Point mutations in a minibinder against a Yersiniaceae DUF5405 protein

An isoleucine just past a loop is the most distinctive residue of this site on the target, a DUF5405 domain-containing protein from Yersiniaceae. It offers both a greasy side chain for packing and a backbone available for hydrogen bonding. All the structures and binding outcomes here were computed, and none was measured.

The target sequence: MGECPRVIINGVYAIMKTNSTDYILADVKTDKKTRQVYYPSVAVYSSELKLTADIINLCAKRAVFLKTINSIRELMSEGHRIAELCQQAINQLNKESEQ

The starting minibinder, 78 residues long: NFFFLFLGMNSEERIEFMENLVSLVILLLDLHPELSPESKIKQYKEAISITRKYFDDSNKRARELVRILKEEIEKLEQ

Folding the sequences together gives this model.
């Protein structure tokens, strides 16, 4: 079976392109019984910038809750890193959809 | 530096992004009671500086963010 292309961000989110204009954001989860990875949808976006901003917020919030960052400088650095990952993912998805 | 993201955002999107960022700063500092009040104050002041870097005094919502951050500083100084 063919699957829509997807790109994993930060090991925890997936971005998929549904059509020429829209993206799906999904979680990355593993079923405890079957050990299969699956991707429940979280939201749909028609804007690359809103998609990126939301992923930054989600990943930053996750880092804050996990206490892997403990300063505003680390929060800003994490946001910048995630933004670059998102740009790379979007570029990859756009290339694949053109084929 | 989030400035690249701001280039494509309209004014509403920019302020919404900053509001979310400030909320995360407050949450972050709340979750780290081991940080001294002085360290937290320094970081709240840094958040104020970032807000003022991207928004001028005409933006009512940005002024509200600065007011909120100053209120957090006042709580720590008591």
């Amino acid at each position: 079976m063919g699957e829509c292309p997807r790109v994993i961000i930060n090991g925890v989110y997936a971005i998929m392109k549904t059509n020429s204009t829209d993206y799906i954001l999904a979680d990355v989860k593993t079923d405890k019984k079957t050990r299969q990875v699956y991707y429940p949808s979280v939201a749909v976006y028609s804007s690359e910038l809103k998609l990126t901003a939301d992923i930054i917020n989600l990943c930053a919030k996750r880092a804050v809750f996990l206490k892997t960052i403990n300063s505003i400088r680390e929060l800003m650095s994490e946001g910048h890193r995630i933004a670059e990952l998102c740009q790379q993912a979007i570029n990859q998805l756009n290339k694949e959809s053109e084929q | 530096n989030f400035f690249f993201l701001f280039l494509g955002m309209n004014s509403e999107e920019r302020i919404e992004f900053m509001e979310n960022l400030v909320s995360l700063v407050i949450l972050l500092l709340d979750l780290h009671p081991e940080l001294s009040p002085e360290s937290k104050i320094k970081q709240y002041k840094e958040a104020i500086s970032i807000t003022r870097k991207y928004f001028d005094d005409s933006n009512k919502r940005a002024r509200e963010l600065v007011r909120i951050l100053k209120e957090e500083i006042e709580k720590l100084e008591q």

Each mutant was made from the best design so far, which I call the baseline, and compared with it. Mutations always refer to the binder.

Mutant Q43L gave a large loss in predicted affinity. Q43, in binder helix 3, had packed against target S71 and I72 and hydrogen bonded to the I72 backbone. A leucine side chain cannot make that bond, which is a plausible cause, although the mutant could not be placed reliably on the target.

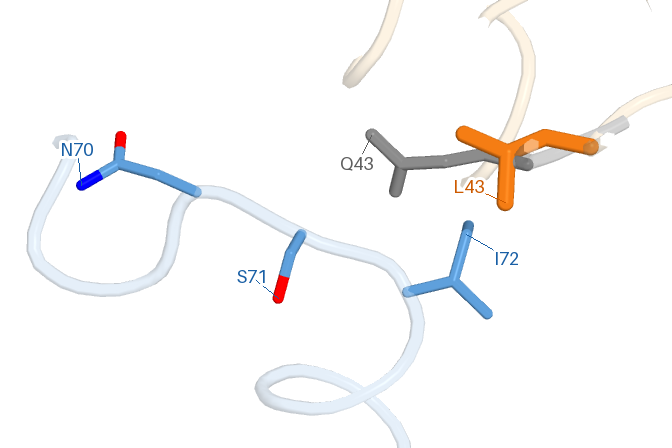
Q43L beside target N70, S71 and I72, with the old side chain in gray, the new one in orange and target residues in blue. Each close-up shows one of several predicted models, with close polar atoms joined by dashes; the text goes by what most predictions agree on, which may be fewer bonds.

The binder was next modified through G8Y and I50L, and its predicted affinity rose. In helix 1, Y8 only grazed target L49, as glycine had. In helix 3, L50 kept target M76 but let go of I72. Elsewhere, binder F3 gained target G79 and H80, and binder L5 gained target L49. The N-terminal region may have settled better, but neither mutation can be credited alone. Both entered the baseline.

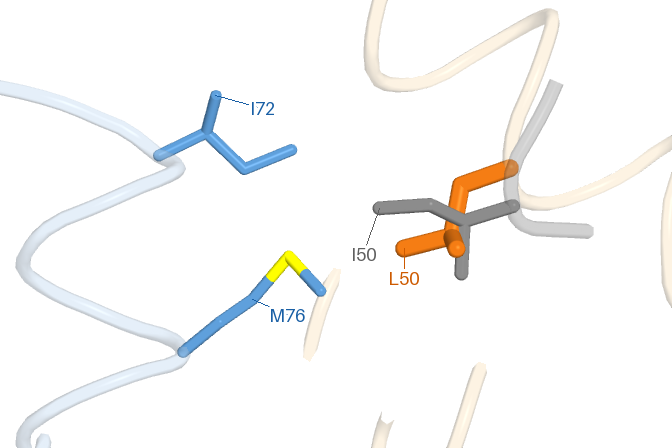
I50L with target I72 and M76.

Introduced together, L31F and H32L were a major setback for predicted binding. L31, at the end of helix 2, had rested on target V64 and F65, with a backbone hydrogen bond to K67. H32, in the following loop, had lain against target K67 and N70 and bonded to the I69 backbone. No trustworthy complex emerged, so added bulk and the loss of histidine's polar ring both remain suspects.

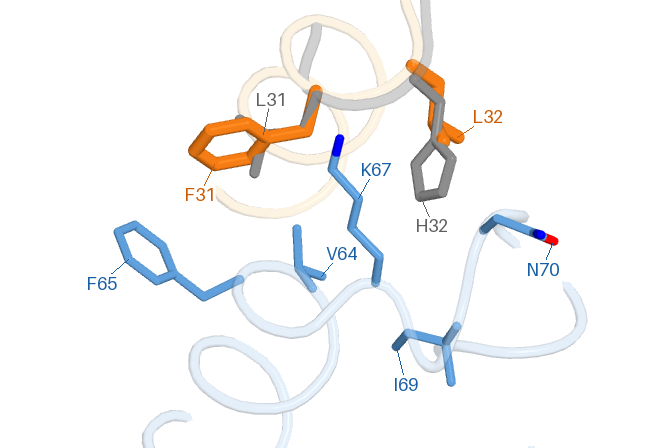
L31F and H32L with target V64, F65, K67, I69 and N70.

A47L led to a steep drop in computed affinity. The helix 3 alanine had only brushed target I72, and the mutant had no dependable binding geometry. There may be too little room here for leucine.

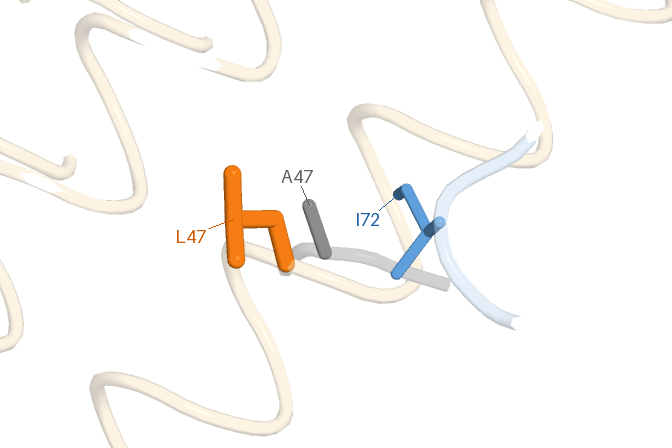
A47L next to target I72.

With E13V in helix 2, predicted affinity fell. Glutamate had lightly touched target L49, while valine lightly touched K50 and A53. Binder F3 and M9 lost packing as N1, F17 and L21 gained some, a mixed picture that does not clearly explain the result.

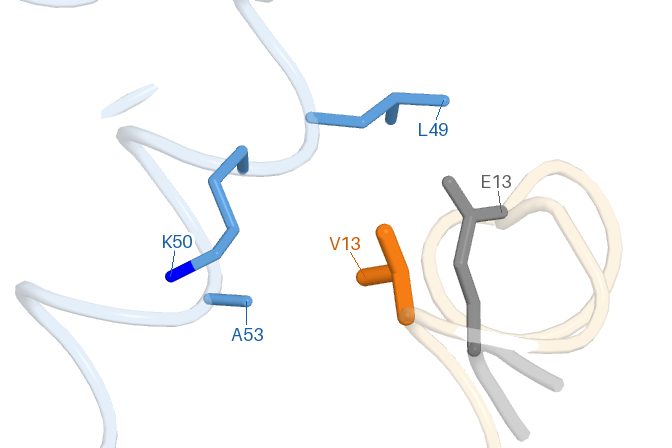
E13V with target L49, K50 and A53.

The pair F4N and H32Y set modelled binding back badly. F4, in helix 1, had covered target A83, and binder H32 had bonded to the target I69 backbone. Asparagine offers less nonpolar surface, and tyrosine probably cannot reproduce histidine's bonding geometry, but there was no reliable model in which to check either idea.

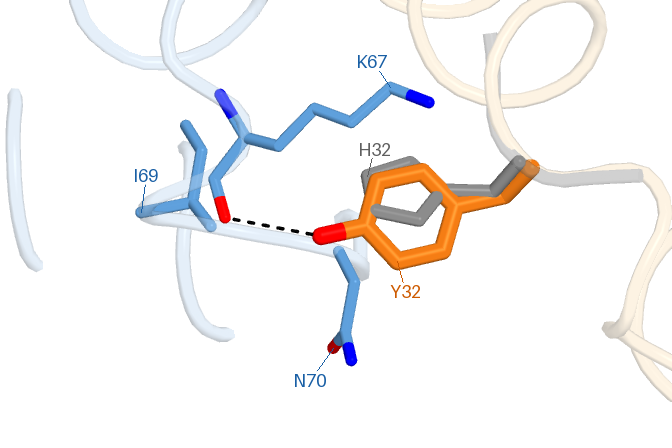
H32Y with target K67, I69 and N70.

The F4E and S23D mutant showed a loss of predicted affinity. E4 gave up phenylalanine's contact with target A83, and binder F3 slipped off target G79. Position 23, in helix 2, made no lasting contact before or after. Lost hydrophobic packing is a reasonable guess, though aspartate could also have destabilized its helix.

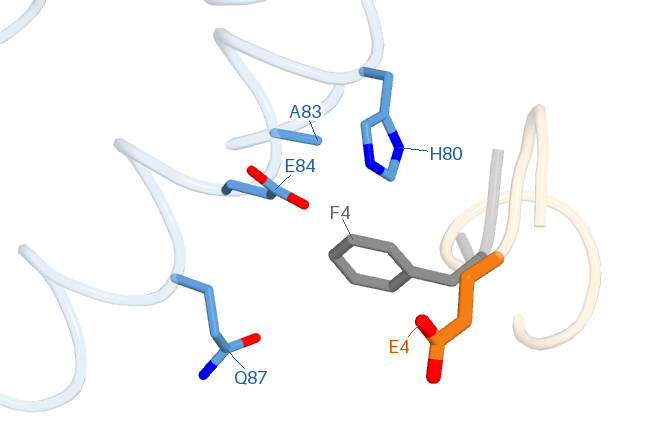
F4E with target H80, A83, E84 and Q87.

When the binder took Q43N and L50A, its expected affinity fell sharply. N43 kept glutamine's packing and its hydrogen bond to the target I72 backbone. A50, however, no longer reached target M76, and binder L24 lost target L75. That points toward the shortened side chain at 50, without clearing Q43N.

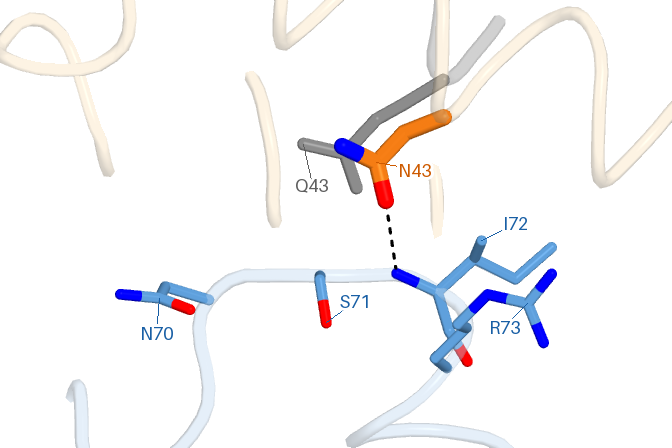
Q43N with target N70, S71, I72 and R73.

On its own, Q43S was a setback for predicted binding. Serine still touched target I72 but lost S71 and the backbone hydrogen bond, presumably for lack of reach. Binder H32 also lost its bond to target I69, suggesting that glutamine helps hold the neighboring contacts in register.

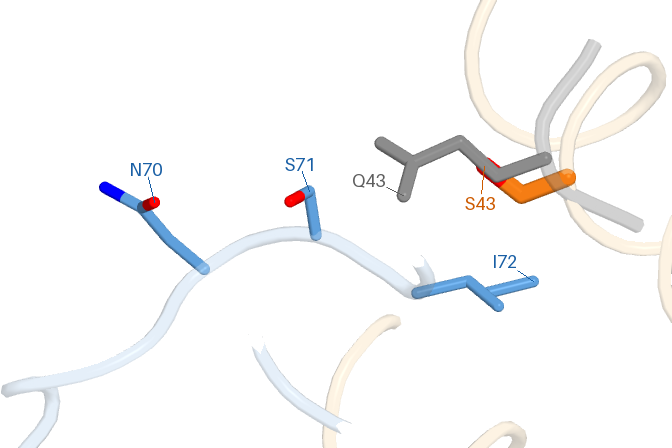
Q43S with target N70, S71 and I72.

H32M produced a large loss in computed affinity. With no convincing complex to inspect, the reason has to be inferred: methionine might pack against target K67 and N70, but it cannot replace histidine's bond to the I69 backbone. This single mutation showed that losing H32 could have been enough to sink the earlier double mutants at this position.

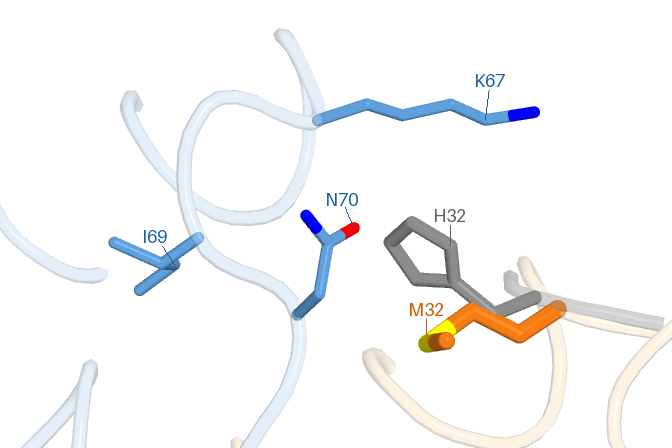
H32M with target K67, I69 and N70.

Modified through Y8G and L31D, the binder dropped far in predicted affinity. Position 8 skimmed target L49 either way, although binder F3 lost target G79 and H80. D31 left target F65, barely reached V64 and lost the backbone bond to K67. A carboxylate probably suits that hydrophobic patch poorly, but removing the tyrosine may have contributed.

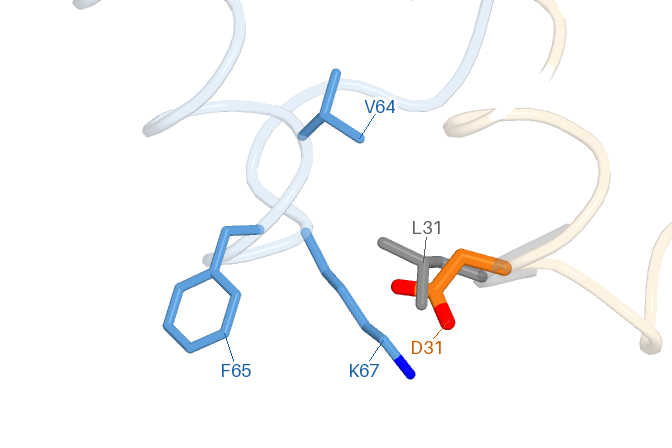
L31D with target V64, F65 and K67.

Introduced into the N-terminal loop, F2Y was an improvement for predicted binding. In the baseline, phenylalanine had packed only against target M76, whereas tyrosine reached I56 and G79 as well. The backbone of binder N1 gained a hydrogen bond to target H80, and binder L5 picked up target A53, while F3 lost its packing on target G79 and H80. The longer aromatic side chain seemed to span the target helices better, and Y2 was carried forward.

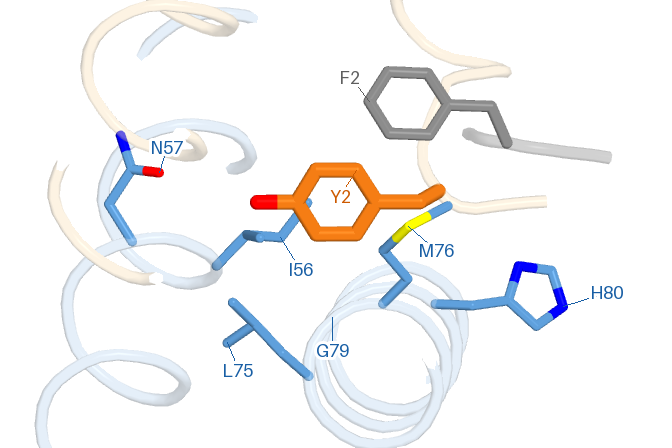
F2Y with target I56, N57, L75, M76, G79 and H80.

Mutant L28V suffered a large loss of modelled affinity. From helix 2, leucine had contacted target V64, I69, N70 and S71, and valine kept only V64 and N70. Binder L31 also lost its backbone bond to target K67. Valine is shorter and branches closer to the backbone, so it likely left the space beside the target loop underfilled.

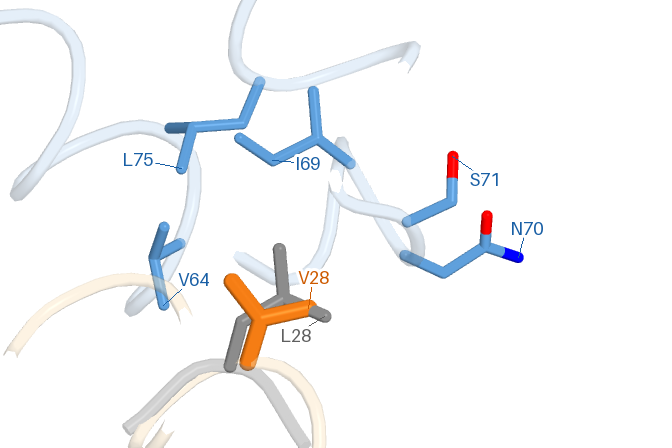
L28V with target V64, I69, N70, S71 and L75.

After E46A in helix 3, predicted affinity declined. Glutamate had packed against target I72 and formed a salt bridge with R73, while alanine retained only a glancing touch on I72. Binder Q43 lost its packing there too. The missing charge pair is the simplest explanation.

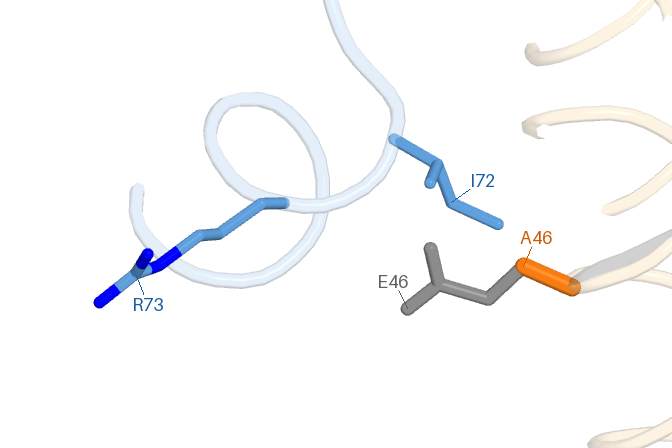
E46A with target I72 and R73.

V66I was an essentially neutral change for computed binding. Neither side chain at this helix 4 position made a steady target contact, and the baseline kept valine.

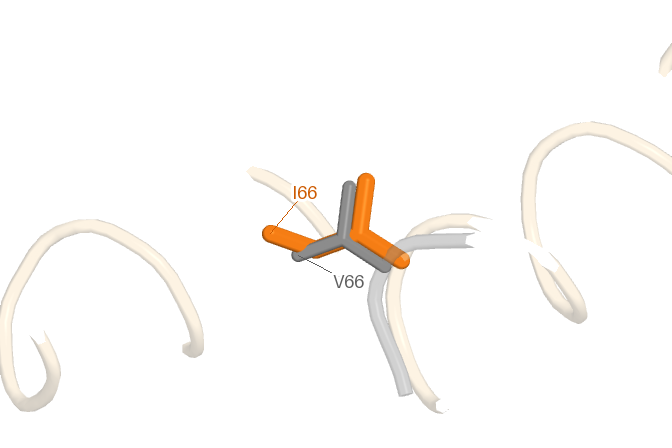
V66I, with no target residue near enough to draw.

L50M brought a loss in predicted affinity. Methionine kept target M76 and added I72, so the contacts alone do not account for it. Ordering a more flexible side chain may have cost more than the extra packing returned.

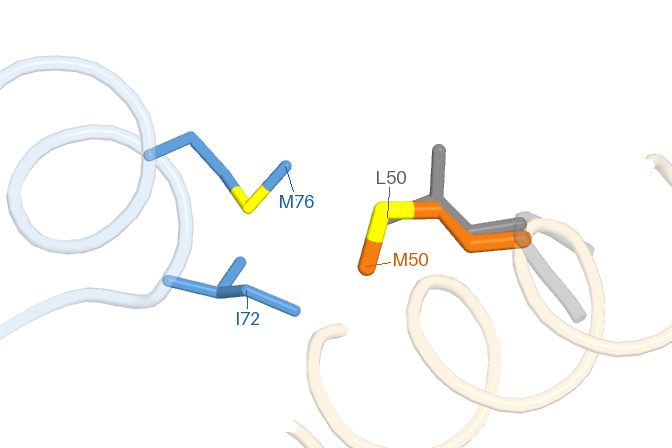
L50M with target I72 and M76.

With M9G, in the loop after helix 1, expected affinity fell a long way. Methionine had packed against target L49, which glycine hardly reached. Binder Y2 also lost target I56 and G79, and binder F4 lost target A83. Replacing a hydrophobic anchor with a flexible residue probably loosened the whole N-terminal segment.

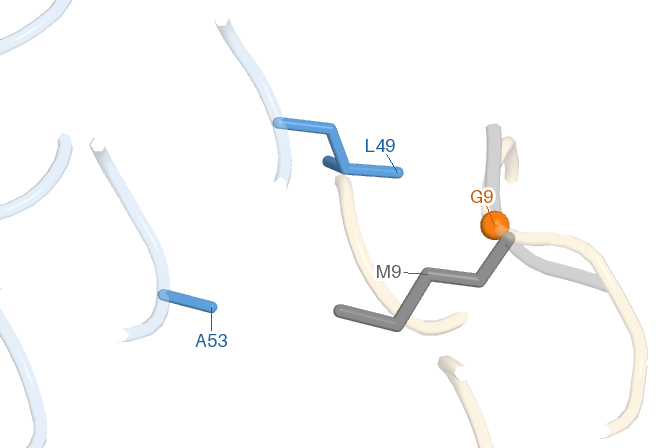
M9G with target L49 and A53.

Placed in helix 2, L27N was about neutral for predicted binding. Asparagine kept target F65 but lost V64, and binder F4 came off target A83. Those contacts were apparently dispensable in this setting. The baseline retained leucine.

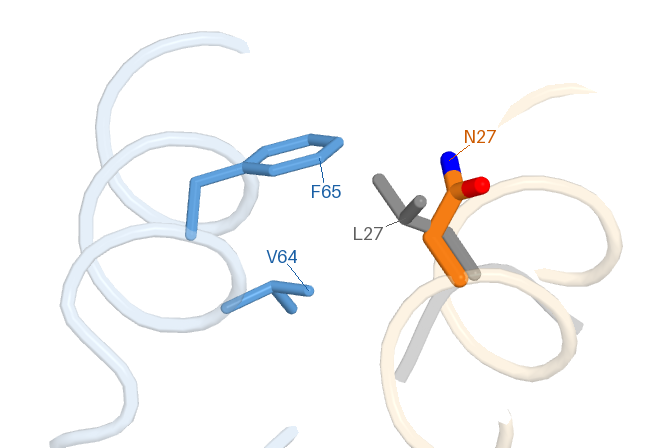
L27N with target V64 and F65.

Mutant L21F delivered a gain in predicted affinity. In the baseline, this helix 2 leucine had packed only against target L75, while phenylalanine reached I72, L75 and M76. The broad ring likely filled this hydrophobic surface more completely, and it was kept.

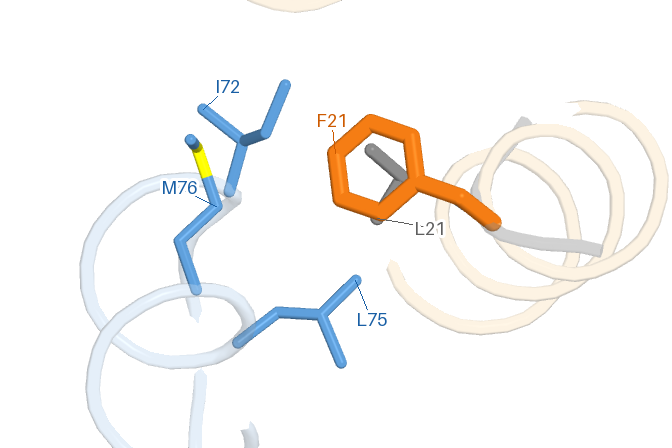
L21F with target I72, L75 and M76.

The best design overall therefore carried F2Y, G8Y, L21F and I50L. It was predicted to bind far better than the start, with a confidently modelled interface.

Its sequence: NYFFLFLYMNSEERIEFMENFVSLVILLLDLHPELSPESKIKQYKEAISLTRKYFDDSNKRARELVRILKEEIEKLEQ

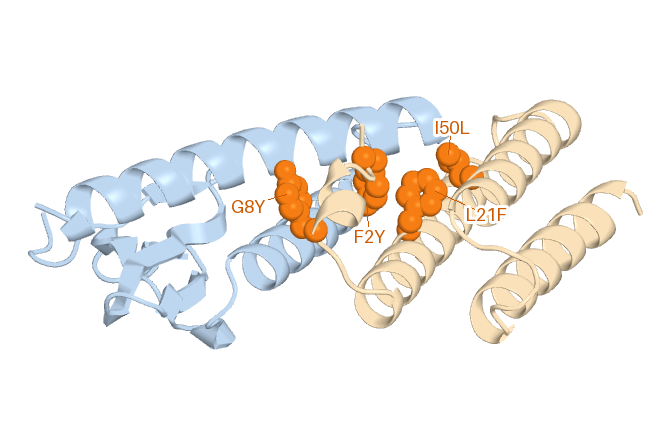
The whole final complex, with the target in pale blue, the binder in pale orange and the side chains that differ from the start as orange spheres.

For this target, the predictions favor well-fitted hydrophobic side chains against the helices. That means phenylalanine at binder position 21 over target I72, L75 and M76, tyrosine at 2 reaching from target I56 to G79, and methionine at 9 on target L49. At 50 they favor leucine over methionine, though its advantage over isoleucine was seen only together with Y8.

Around the target loop, they favor leucines at binder positions 28 and 31, backed by precise polar partners: histidine at 32 for the target I69 backbone, glutamine at 43 for the I72 backbone and glutamate at 46 for R73. Binder positions 27 and 66 tolerated the substitutions tried. The changes to avoid, on these predictions, are removing those polar partners, shortening the side chains at 9 or 28, adding bulk at 47 and putting valine at 13. Less certainly, since they appeared only in double mutants, so are alanine at 50 and acidic residues at 4 or 31.